# A minibinder interface on methylthioribulose-1-phosphate dehydratase

Target, methylthioribulose-1-phosphate dehydratase from Picosynechococcus sp.: MSLENQTQKERLCAVIRQLHTQGKSPATSTNYSFLDEDQVIFVSRSGVDKSQFQPEDFIAVDTMGLPLPPDEGIKPSAETLIHCFIYQNFPGITCVLHTHSVAATLLSGIFAAKQAVTFSGYEVIKGIAGQTTHETAIALPIFANDQDMKSFCQQLAQRQEELNNYGFLIAKHGLYAWGETMAIAKRHLEVWEFMLECELEQLKITPPLAAR

Starting minibinder, 68 residues: SKLKKKKLKKFKKWLKQAIKTFKYYLDKFIEAKKNGELTPEIEKKYLDYLKTYINLIIDYYKKVLKYA

Modelled complex:
Amino acid sequence: MSLENQTQKERLCAVIRQLHTQGKSPATSTNYSFLDEDQVIFVSRSGVDKSQFQPEDFIAVDTMGLPLPPDEGIKPSAETLIHCFIYQNFPGITCVLHTHSVAATLLSGIFAAKQAVTFSGYEVIKGIAGQTTHETAIALPIFANDQDMKSFCQQLAQRQEELNNYGFLIAKHGLYAWGETMAIAKRHLEVWEFMLECELEQLKITPPLAAR
Amino acid sequence: SKLKKKKLKKFKKWLKQAIKTFKYYLDKFIEAKKNGELTPEIEKKYLDYLKTYINLIIDYYKKVLKYA
Repeated sequence: MSLENQTQKERLCAVIRQLHTQGKSPATSTNYSFLDEDQVIFVSRSGVDKSQFQPEDFIAVDTMGLPLPPDEGIKPSAETLIHCFIYQNFPGITCVLHTHSVAATLLSGIFAAKQAVTFSGYEVIKGIAGQTTHETAIALPIFANDQDMKSFCQQLAQRQEELNNYGFLIAKHGLYAWGETMAIAKRHLEVWEFMLECELEQLKITPPLAAR
Repeated sequence: SKLKKKKLKKFKKWLKQAIKTFKYYLDKFIEAKKNGELTPEIEKKYLDYLKTYINLIIDYYKKVLKYA
């Protein structure tokens, strides 16, 4: 059990450092978690430079986001309740990833009034669990940014039916993605990030003010 | 179904975790009282934790019954 937890911590650290190298985890404010075989939530602690993230920077929390003993003196991510919500409401999920990529930040602002970014025709859609064809439109919902995490999780609950494709955006903030394994969570994140980048590049190519 | 069985296993483990954590804070509260270390601030802290874990225990017990 503790050896498997150490292995899971080391694997997620490698993902976190890779995301930082890719410019998707700037500053200290992104957060990451996994669920072990005993259903213990391990979440990134607050204020850590993601380029130097270590296994001991994960802390155990309960489903209310409170640190479990003996970690009660360590401050978890300010967004821990979002991770707890996902684990409580999607029973097969074992990993949750949150990034602050440029594309996620910009497009979640640009499409905030529409409350979603919609994608169709992308081959990578098939990389999202349950999707077998690129011909279906798929939406990435956008939620209003709210620093009150209990209030924010109420937004998630009110629109929970929109969360079946393993991701969402927070307006001008970033992307959350998750999966049944660490590898699947990473794949879902990569799919969403790739499509967001494609949409951002499309806006640069086809400006909306090209009216005659 | 596999999904229902996964939910039951998860909620059982979270129920056990909540009970264990409740006992931990109860023991800390009793120890602080015995040692004369129970300031109003410390008392409020532990009572808030105990209330939180009672509510979690009740919630997970209901979910275990739902999916049993």

The site consisted largely of loops. Binder helix 1 ran from target P91 and the helical Y87 and Q88, past target E37–Q39, to target L68, P69 and E72. Binder helix 2 covered target D62, T63, M64 and L66. Below, residues not marked as the target's belong to the binder.

All structures and binding outcomes came from computation, and none was measured.

## Helix 1 and the target loops

The predicted outcome of K7M was a loss of binding relative to the starting design. K7 had rested against target P91, whereas the mutant could not be placed reliably, so no new contacts explained the loss.

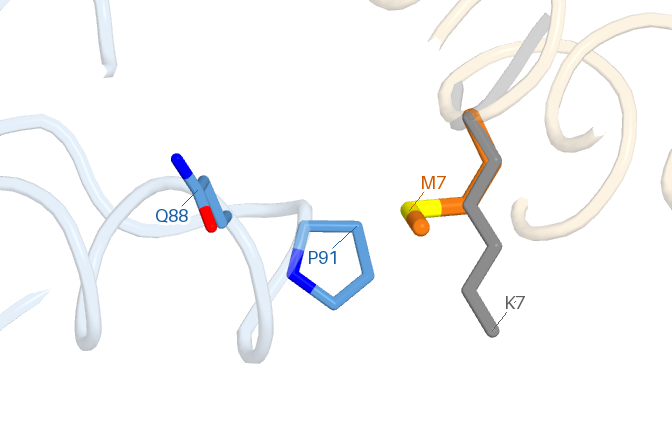
K7M beside target Q88 and P91, with the old side chain gray, the new one orange and target residues blue. The close-ups each come from a single predicted structure, whose polar contacts are dashed; the text follows the consensus of the predictions, so the two can differ.

The model indicated that K10H+Q17G+Y25S+L56S greatly weakened the interface, leaving no dependable pose. K10 had hydrogen-bonded to the backbone of target Y87, while Q17 and L56 had met target L68 and M64, respectively. Lost packing and a helix-destabilizing glycine were plausible but inseparable causes.

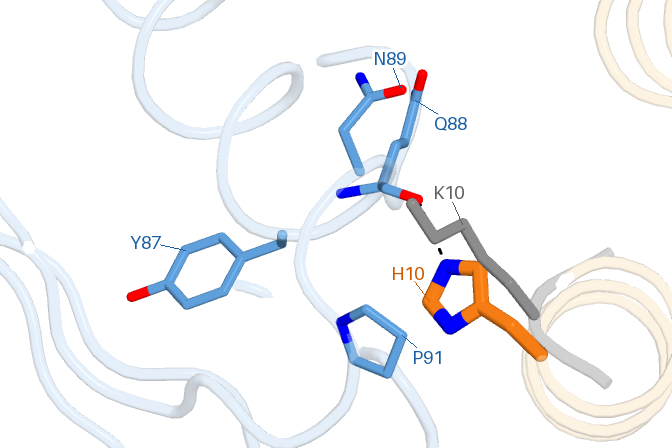
K10H near target Y87, Q88, N89 and P91, with the old binder overlaid on the new pose.

The K7F mutant, predicted to bind far better, became the current lead. F7 retained target P91 and also reached target N89, although K13 lost its hydrogen bond to the backbone of target E37. The broad ring may have helped by spanning the junction of target helix and loop.

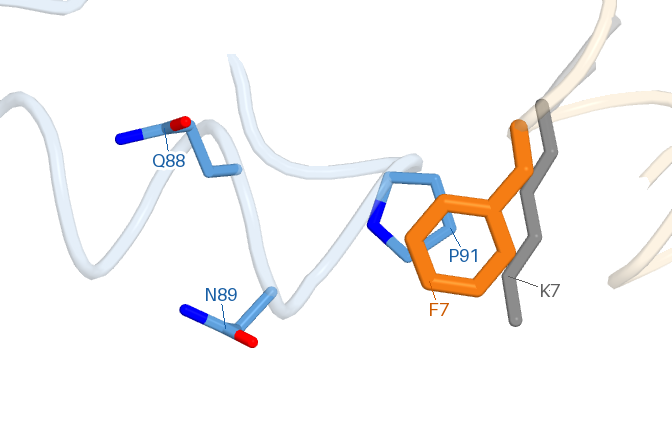
K7F with target Q88, N89 and P91.

Modeling suggested that L3W+K13A+Q17F+Y53W sharply loosened binding versus the current lead. No convincing complex emerged. The swaps removed the groups forming K13's salt bridge to target D38 and Y53's hydrogen bond to target D62, and added bulk near target P91 and L68. None could be blamed individually.

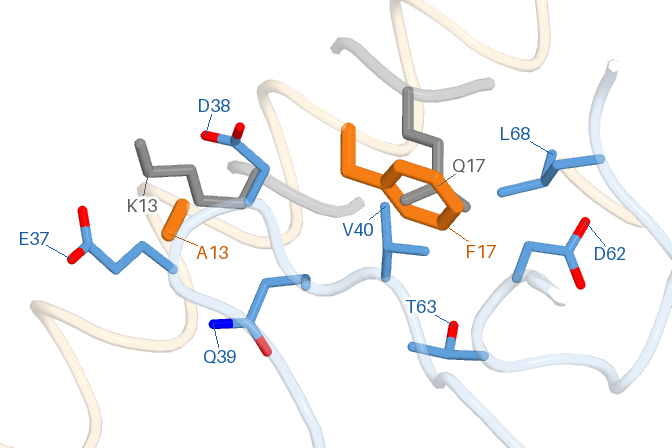
Q17F and K13A with target E37–V40, D62, T63 and L68.

## The two ends of the interface

According to the prediction, Y24L probably bound worse than the current lead. Both side chains touched target P69. K28 gained a salt bridge to target E72, but at the opposite end L3 left target P91 and F7 left target N89, so the smaller residue may have let the helix shift.

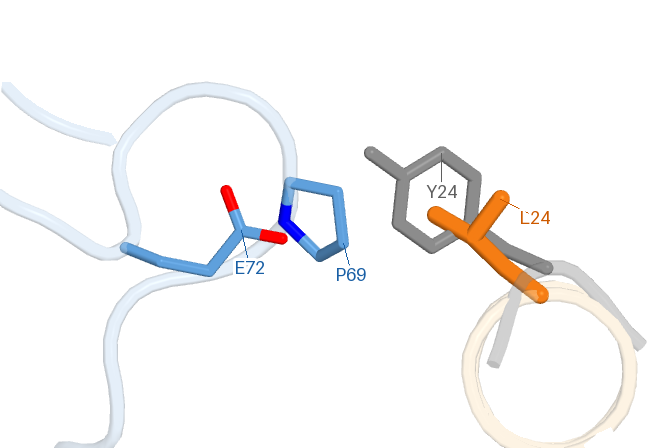
Y24L beside target P69 and E72.

The computed outcome of F7Q was no real change in binding, and F7 stayed. Glutamine kept target P91 and exchanged packing against target N89 for a hydrogen bond to the backbone of target Q88. Since glutamine matched phenylalanine and methionine had fared poorly, engaging the end of this target helix seemed more important than hydrophobicity.

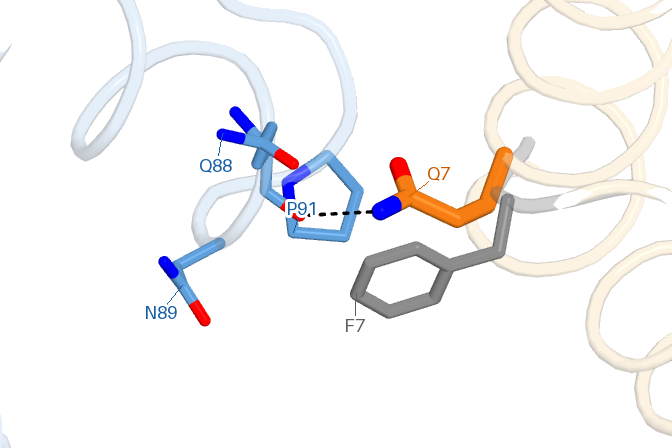
F7Q with target Q88, N89 and P91.

In the model, K63Q left the interface about as strong, and it was not adopted. K63 had only grazed target Q88, and Q63 found no lasting partner, consistent with a peripheral position.

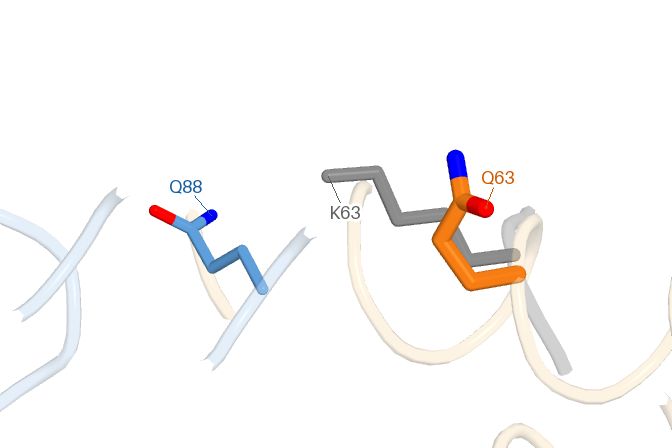
K63Q near target Q88.

## The surface around target Q39

The K10I mutant was dropped, with binding predicted to be worse. Isoleucine still met target Q39 and P91 but could not reproduce lysine's hydrogen bonds to the backbone of target Y87 and P91. The salt bridge from K13 to target D38 also disappeared, as did F7's contact with target N89.

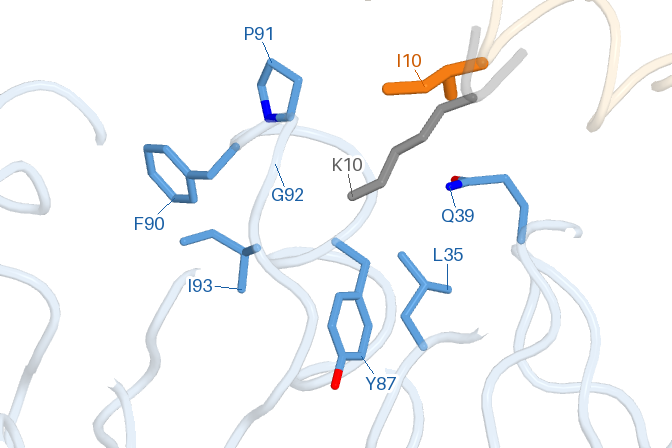
K10I among target Q39, Y87, F90 and P91.

The modeled complex suggested that K10M slightly tightened binding, and this mutant became the current lead. Methionine also gave up those hydrogen bonds, and K13 again lost its salt bridge, but M10 lay against target Q88 as well as P91. Its flexible, unbranched chain may have found compensating packing that β-branched isoleucine could not reach.

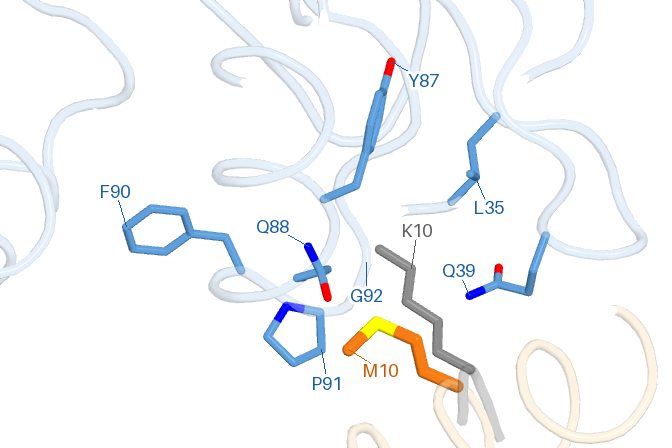
K10M among target Q39, Y87, Q88 and P91.

Q17A was predicted to bind slightly worse than the current lead. Glutamine had reached target L68, whereas alanine merely brushed target D38 and Q39. Alanine generally suits helices, but that apparently did not offset its shorter reach.

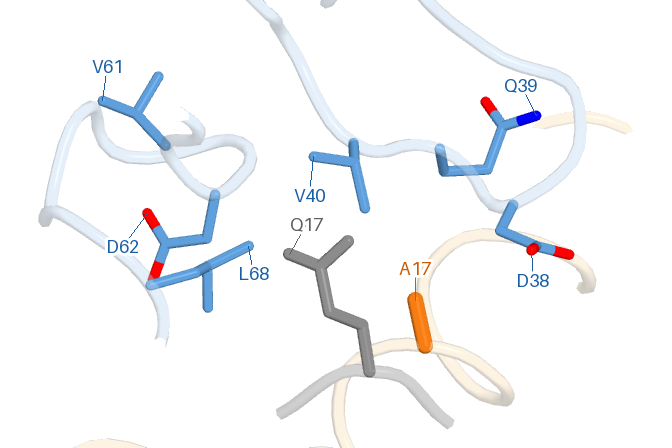
Q17A with target D38, Q39 and L68.

The predicted outcome of M10S+T21K+Y25W+L56T was a large loss of binding, with no trustworthy placement. All the replaced residues had supplied packing: M10 against target Q88 and P91, T21 and Y25 around target P69, and L56 against target D62 and M64. Small polar groups, added charge or extra bulk could each have disrupted the fit.

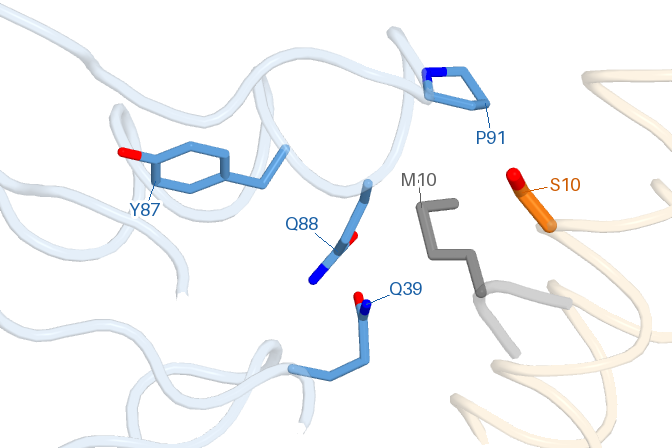
M10S with target Q39, Y87, Q88 and P91.

## The center at target T63 and M64

The model indicated that W14F+T21Y+K45H+Y60H strengthened the interface, and all four swaps entered the current lead. F14 kept packing against target Q39 and T63 but lost tryptophan's contacts with target Y87 and Q88 and its hydrogen bond to the backbone of target Q39. Q17 now bonded to that backbone instead of touching target L68, the M10 backbone bonded to target Q39, and F11 met target Q88.

Y21 preserved contact with target L68 and P69, H60 preserved the hydrogen bond to target T63, and position 45 had no stable partner before or after. A smaller ring at 14 may have let its neighbors settle closer, but no swap was tested alone.

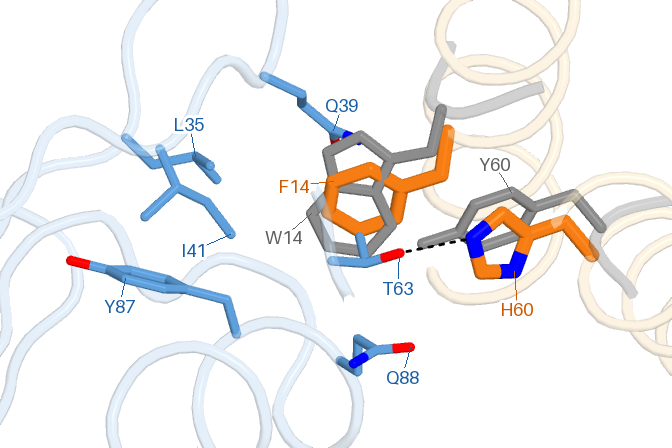
W14F and Y60H with target Q39, T63, Y87 and Q88.

The N55F mutant was kept as the current lead, with slightly better predicted binding. Asparagine had made no persistent contact, whereas phenylalanine lay against target M64. Aromatic rings pair well with methionine, which likely accounted for the small gain.

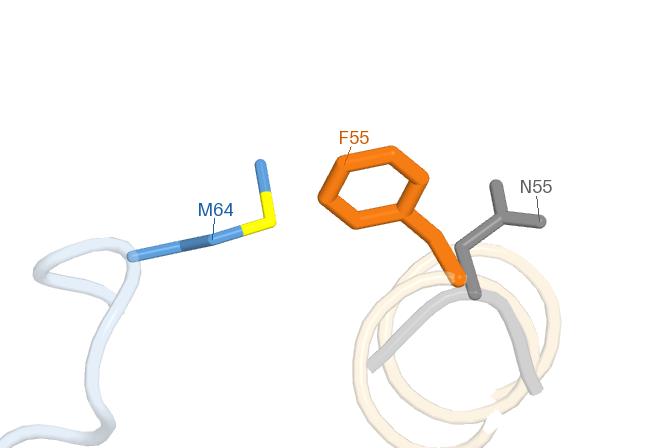
N55F beside target M64.

The modeled complex suggested that F14Y loosened binding versus the current lead, so F14 stayed. Tyrosine still touched target Q39 and T63, but the hydrogen bonds from M10 and Q17 to target Q39 vanished, along with F11's contact with target Q88. These had also been absent with tryptophan, suggesting that even an added hydroxyl hindered close seating.

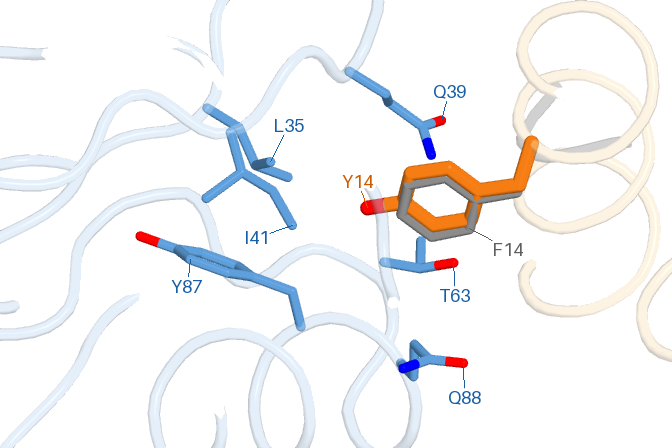
F14Y with target Q39, I41, T63, Y87 and Q88.

## The whole interface

The best design carried K7F+K10M+W14F+T21Y+K45H+N55F+Y60H. Its interface was modeled with confidence, and it was predicted to bind far better than the start.

Its sequence: SKLKKKFLKMFKKFLKQAIKYFKYYLDKFIEAKKNGELTPEIEKHYLDYLKTYIFLIIDHYKKVLKYA

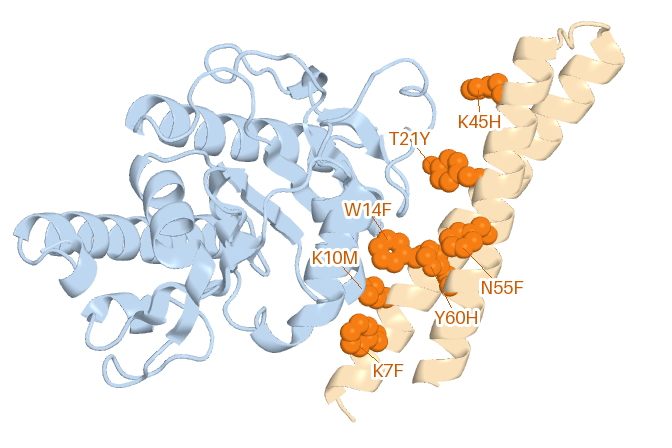
The final complex, with the target pale blue, the binder pale orange and side chains that differ from the start as orange spheres.

On helix 1, the predictions favored phenylalanine or glutamine at 7, linking target P91 to the adjoining helix, and slightly preferred methionine to lysine at 10. Around target Q39, they favored phenylalanine over tyrosine at 14 and, narrowly, glutamine over alanine at 17. Tyrosines at 21, 24 and 25 covered target P69, although only Y24 had separate, tentative support.

On helix 2, the favored design set Y49, F55 and L56 against the nonpolar target residues L66 and M64, with the hydrogen-bonding rings of Y53 and H60 at target D62 and T63. The predictions argued against methionine at 7, isoleucine at 10, tyrosine at 14 and probably leucine at 24. Combinations that cut contacting residues down to glycine, alanine or serine, among other swaps, fared worst.